Side-chain swaps in a nanobody against a PepSY-like protein

The target was a beta-lactamase-inhibitor-like, PepSY-like domain-containing protein from Prevotellaceae.

Target sequence: MKKIVLSIGLITLASYSFAQENRPFKGYYENEEYKVYLKFNFYDNNLTVPGQEIFGKLPGFLGDKLDGRKWLISDAKIINNKEADVSMINDVGSEDLKAKIQLLNDSTLRLKQVEGSVLKIARSGKWVRIPKILEFRPHK

Starting nanobody, numbered sequentially rather than by an antibody scheme: QVQLQESGGGLVQAGGSLRLSCAVSGISVSSSALYWYRQAPGKQRELVAIILGIGRAAYADSAKGRFTISRDNTKNTVYLQMDNLKPEDTAVYYCNAIIDFGRYWGQGTQVTVSS

This is the structural model for those sequences.
Amino acid sequence: MKKIVLSIGLITLASYSFAQENRPFKGYYENEEYKVYLKFNFYDNNLTVPGQEIFGKLPGFLGDKLDGRKWLISDAKIINNKEADVSMINDVGSEDLKAKIQLLNDSTLRLKQVEGSVLKIARSGKWVRIPKILEFRPHK
Amino acid sequence: QVQLQESGGGLVQAGGSLRLSCAVSGISVSSSALYWYRQAPGKQRELVAIILGIGRAAYADSAKGRFTISRDNTKNTVYLQMDNLKPEDTAVYYCNAIIDFGRYWGQGTQVTVSS
Repeated sequence: MKKIVLSIGLITLASYSFAQENRPFKGYYENEEYKVYLKFNFYDNNLTVPGQEIFGKLPGFLGDKLDGRKWLISDAKIINNKEADVSMINDVGSEDLKAKIQLLNDSTLRLKQVEGSVLKIARSGKWVRIPKILEFRPHK
Repeated sequence: QVQLQESGGGLVQAGGSLRLSCAVSGISVSSSALYWYRQAPGKQRELVAIILGIGRAAYADSAKGRFTISRDNTKNTVYLQMDNLKPEDTAVYYCNAIIDFGRYWGQGTQVTVSS
């Protein structure tokens, strides 16, 4: 009796709280190794990308702490509370790709490149490739 | 070597139309962003329109609803169709491309809109 009642109550409360308060696909995450960051809001699609304002508001972007080049998130589809599919284009539109954003826990976002070009960032006039799977932590 | 050459400028009365062309060599217009900028006398150069390699276009507020950027991949040429021209559209119009770490400009074409 007590175990069954507690299990039902916990499931209901957890489900209710999760559905009411959690917007997991709105955030600001960073990767320290590559000095890159993700800003996104897949609910409101309301990000203005610095230097790319002519495109208006977008679902998000990947930025770089060491360079002004950007990758735009041109489209985002939330699959469930842990996963979204995104389309990305570089800031000149010469390359594009599809990726998954996976929320592994409260402190870890995984960006997984699945199809198309390879994400890359500028370092001292050369391109550096971003790994196909890269993990990010919440910005403090 | 990347080269850009604008043409199609000229003198036109207010309310008229012009079609600018940017002939591109050394790169494919489908693999880079192509921009139209303009510079009026005594003013800073300003962005008018962009077409991305994937074909997506965007416009400055001053151009929306009047100007259309397009391209012909077989001629490797980008166009700016300018309709309902106004005297404030008078400027030298420049084609610009960004590829990797380089930015390339054409020589410009003069557009003059008389009242």

Nothing was measured at the bench; all structures and effects on binding were computed.

1. I50W/I98Y was expected to weaken binding relative to the starting nanobody, which remained the template, the best design so far. Binder I50 in CDR2 had rested against target I54 and F55, and I98 in CDR3 against target V92. With both enlarged to aromatics, the variant could not be placed reliably on the target. Crowding was a plausible cause, though neither swap was isolated.

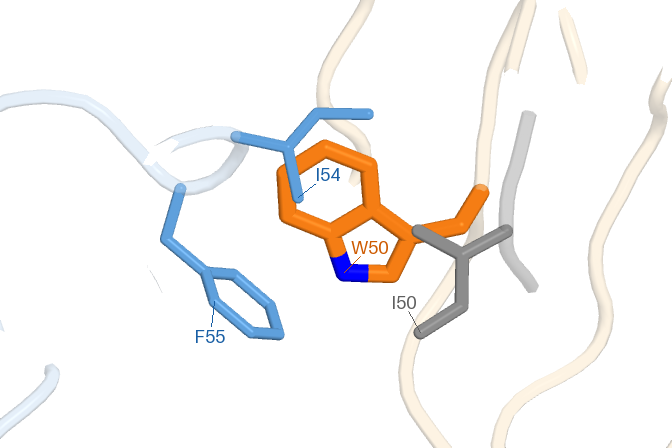
I50W beside target I54 and F55, with the old side chain in gray, the new one in orange and target residues in blue. Throughout, dashed lines are the polar contacts of just the one model drawn; only those that persist from model to model count as bonds in the text.

2. L52A/D100R gave a binder predicted to be looser than the template. In CDR2, L52 had lain against target F55, V92 and G93. In CDR3, D100 had hydrogen-bonded to target W127 and, through its backbone, to R69. No dependable binding mode emerged. Alanine may have given up useful nonpolar surface, while arginine may have brought a like charge too near R69.

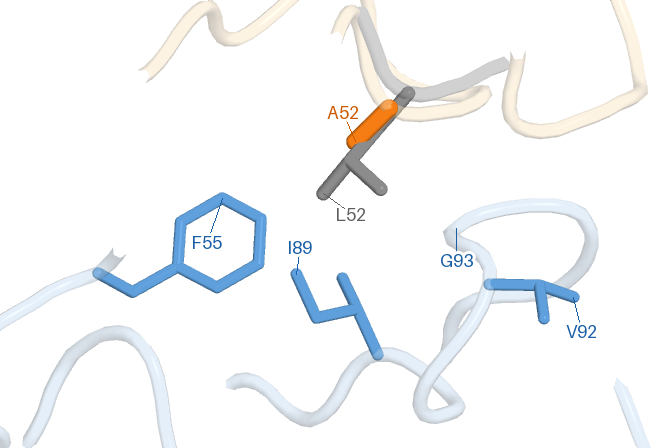
L52A, laid onto the template's pose, with target F55, I89, V92 and G93.

3. Modelled binding deteriorated after F101D. This CDR3 phenylalanine had covered target A122, G125, K126 and W127, and without it the binder's position became uncertain. The lone swap suggested that the patch suited a nonpolar ring better than a short carboxylate, which is costly to take out of water.

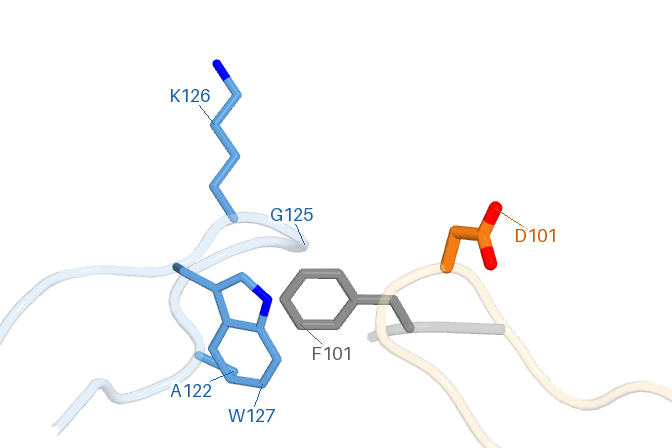
F101D, laid onto the template's pose, with target A122, G125, K126 and W127.

4. When Y35W/R56A/I98L was applied, predicted binding went down. Y35 in CDR1 had only grazed target D91 and V92, as R56 in CDR2 had grazed target S74, whereas binder I98 had sat against V92. The variant yielded no trustworthy complex, so its contacts could not show which swap did the harm.

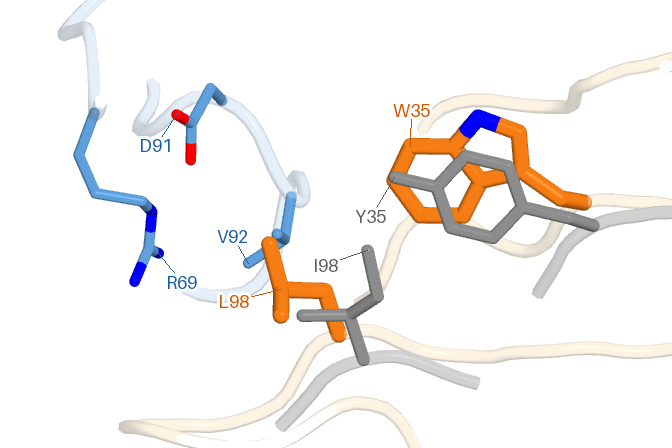
I98L and Y35W near target R69, D91 and V92.

5. Taken alone, F101P was predicted to bind less tightly than the template. It removed the ring that had met target A122 and G125 to W127, and no clear docking arrangement remained. Proline also constrains the backbone, but since aspartate had fared poorly too, loss of the ring was the simplest shared explanation.

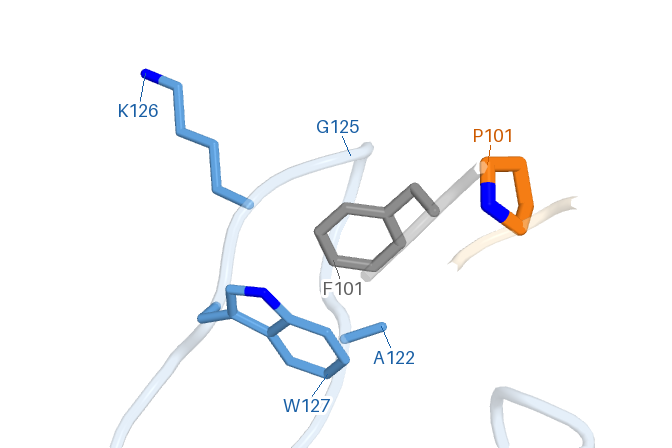
F101P beside target A122, G125, K126 and W127.

6. For G53A/I54N/I98Y, computed affinity increased greatly, and this variant became the template. In CDR2, A53 made a backbone-to-backbone hydrogen bond with target V92, where glycine had paired with G93, and also touched target S94. Binder N54 kept its position's backbone bond to G93 but, in this model, lacked the isoleucine's contact with target I89. Y98 stayed on V92 and reached target R69, both leaning on it and hydrogen-bonding to it. Two hydrogen bonds disappeared, from binder A33 to V92 and from binder D100 to target W127. A better-seated CDR2 may have outweighed those losses, but no single swap could be credited.

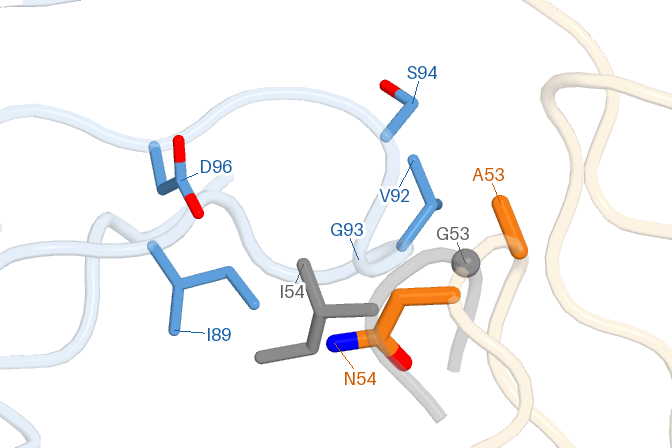
Binder swaps G53A and I54N with target I89, V92, G93, S94 and D96.

7. Y98Q was expected to improve binding, and it was carried forward. Glutamine kept the contact with target V92 and gave up those with R69, while binder D100 recovered its hydrogen bond to target W127. The slimmer side chain may have let CDR3 settle more favorably. The tyrosine's extra contacts thus appeared dispensable.

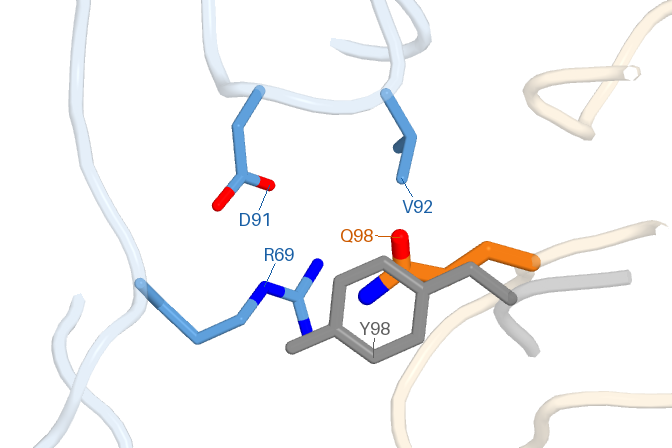
Y98Q near target R69, D91 and V92.

8. A33L left the binder far looser than the template in the prediction. At this CDR1 position, leucine lay against target V92 as alanine had and found no new partner, while binder D100 lost its hydrogen bond to target W127. There was probably little spare room, so that the added bulk disturbed the neighboring CDR3.

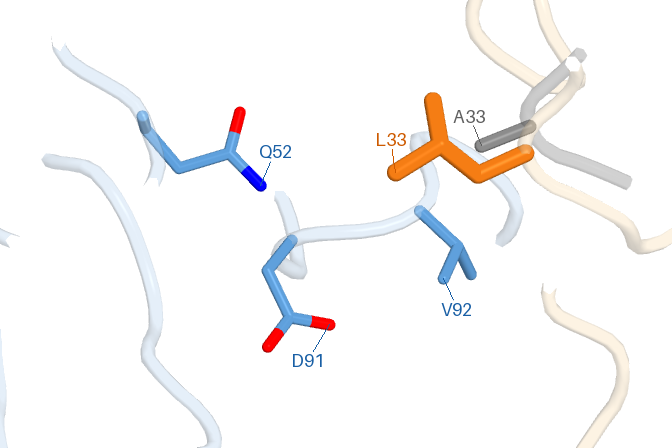
A33L near target Q52, D91 and V92.

9. Predicted binding deteriorated sharply after L52T/R56G. Binder L52 had contacted target F55, V92 and G93, while R56 had brushed target F55, L58 and S74. The variant had no credible placement. The shorter, more polar threonine may have covered the nonpolar surface poorly, and glycine may have loosened CDR2, but their effects were not separated.

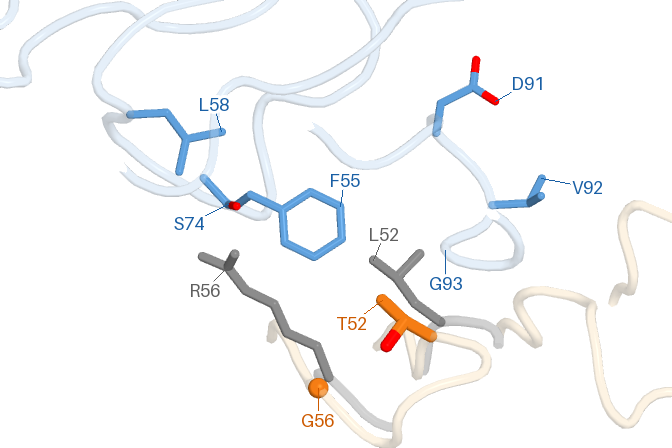
L52T and R56G, laid onto the template's pose, with target F55, L58, S74 and D91 to G93.

10. With A33V/I50W/N54D applied, computed binding fell steeply. In the template, A33 had met target V92, I50 had met target I54 and F55, and N54 had touched target I89 while bonding to the backbone of G93. The new interface could not be modelled with confidence. Crowding at binder positions 33 and 50 would agree with variants 8 and 1, although the new charge at 54 could also have contributed.

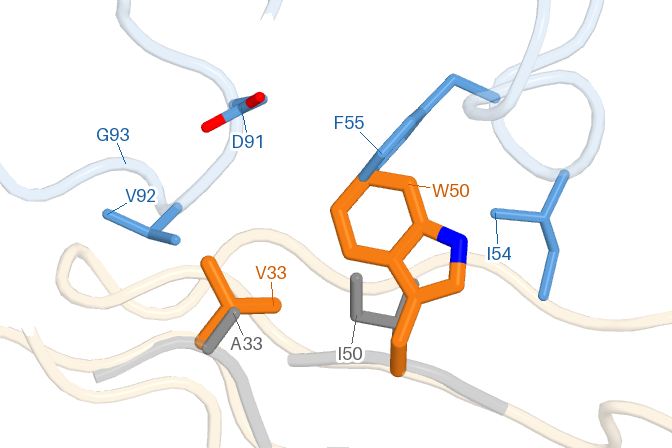
I50W and A33V, laid onto the template's pose, with target I54, F55 and D91 to G93.

11. The S32W/Y59Q/F101V variant was predicted to hold the target much less tightly than the template did. S32 in CDR1 and Y59 in CDR2 had made only glancing contact with target V92 and I54, respectively. No reliable complex was obtained. Earlier swaps at 101 made the loss of its ring from the target's W127 patch a likely contributor, without clearing the other two changes.

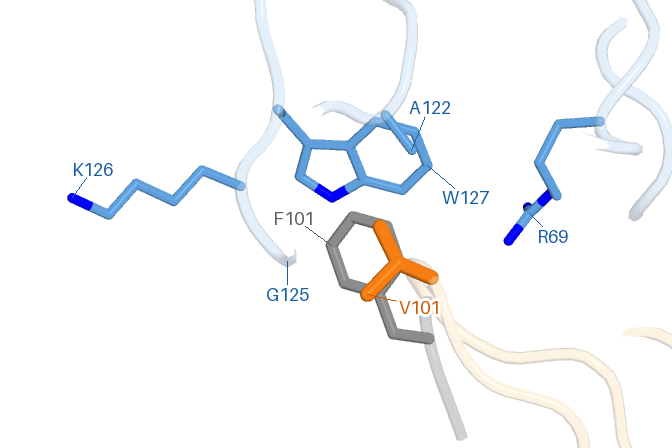
F101V with target R69, A122, G125, K126 and W127.

12. For S32A/L52W, predicted affinity increased, and both swaps entered the template. W52 retained the leucine's contacts with target F55, V92 and G93, extended to L72, I89 and D91, and hydrogen-bonded to the backbone of D91. Binder N54 also settled against G93. An indole offers a broad nonpolar face and an NH donor, a good match for hydrophobic side chains beside an available backbone carbonyl. A32, like the serine, only skimmed V92, so tryptophan seemed the likelier source of the gain.

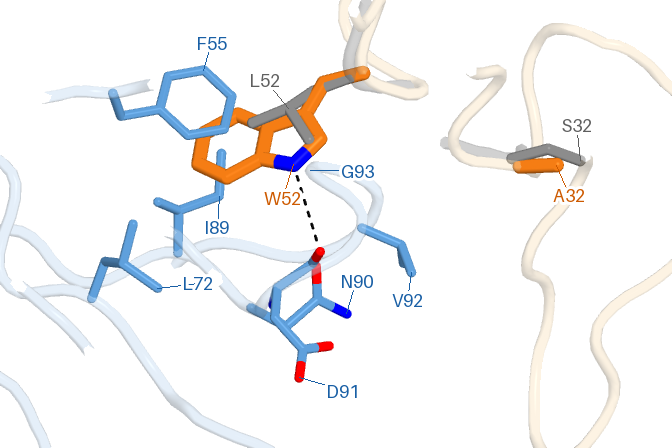
L52W and S32A with target F55, L72 and I89 to G93.

13. W52V was expected to weaken binding, and tryptophan was retained. Valine reached only target F55, V92 and G93. The contacts with L72, I89 and D91 vanished, as did the hydrogen bond to D91 and binder N54's packing against G93. Because A32 was unchanged, this swap isolated position 52 and supported the value of the indole's reach.

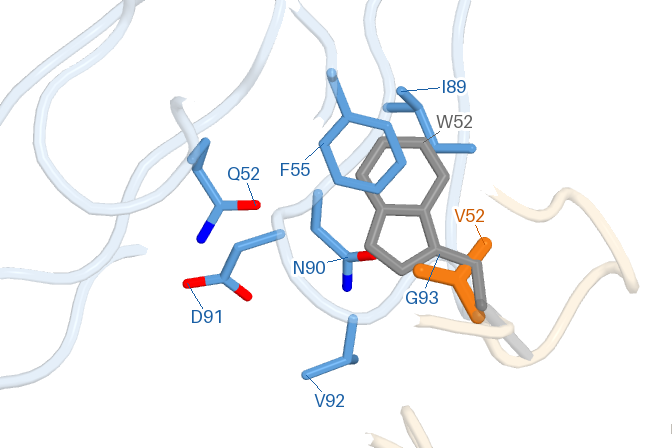
W52V with target Q52, F55 and I89 to G93.

14. S31H/R56W/A58W produced a binder modelled as much looser than the template. H31 in CDR1 made fuller contact with target S94 than serine had. In CDR2, however, R56 had by now rested on target F55, and W56 found no stable partner. W58 kept the alanine's contact with target I54 and hydrogen-bonded to its backbone, but also lost F55. Binder W52 lost its hydrogen bond to target D91. The two new indoles may have shifted CDR2, at a cost the added contacts did not repay.

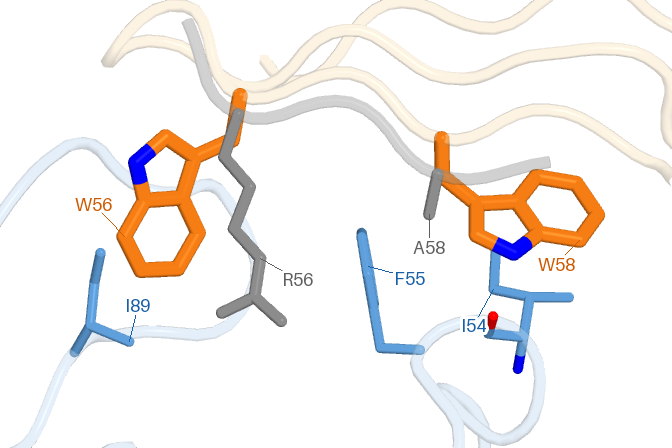
A58W and R56W near target I54, F55 and I89.

15. Computed binding deteriorated greatly after S31Y/A58T/F101A. Binder S31 had scarcely reached target S94, A58 had fitted against target I54 and F55, and F101 had covered the W127 patch. The variant's binding mode was unresolved. Removing the ring again probably hurt, although the larger residues at 31 and 58 may have added to the loss.

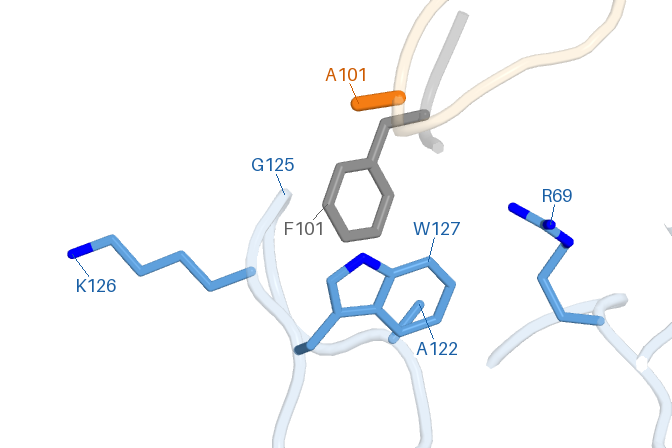
F101A, laid onto the template's pose, with target R69, A122, G125, K126 and W127.

The best design was variant 12, which carried S32A/L52W/G53A/I54N/I98Q relative to the start. It was predicted to bind far better than the starting nanobody, with a confidently modelled interface.

Final sequence: QVQLQESGGGLVQAGGSLRLSCAVSGISVSSAALYWYRQAPGKQRELVAIIWANGRAAYADSAKGRFTISRDNTKNTVYLQMDNLKPEDTAVYYCNAQIDFGRYWGQGTQVTVSS

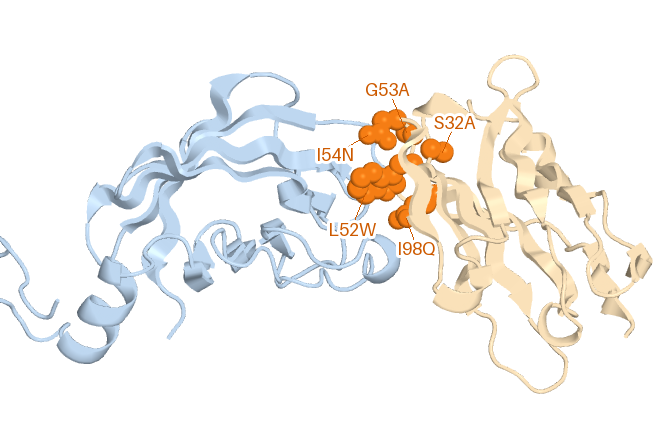
The whole final complex, with the target in pale blue, the binder in pale orange and the side chains that differ from the start as orange spheres.

The predictions favored a binder with two aromatic anchors: W52, spanning target F55, L72, I89 and D91 to G93, and F101, on the patch around target W127. Every variant that shrank either position fared worse. Beside W52, A53 and N54 paired with the backbone of target V92 and G93, although their benefit was seen only in a combined swap. In CDR3, glutamine was preferred to tyrosine at 98, and D100 supplied hydrogen bonds to target R69 and W127.

Elsewhere the predictions favored keeping modest aliphatic side chains: A33 against target V92, and framework L47 with I50 and A58 over target I54 and F55, where binder R56 also rested. They argued against added bulk at 33 and, on the weaker evidence of combined swaps, against tryptophan at 50, 56 or 58.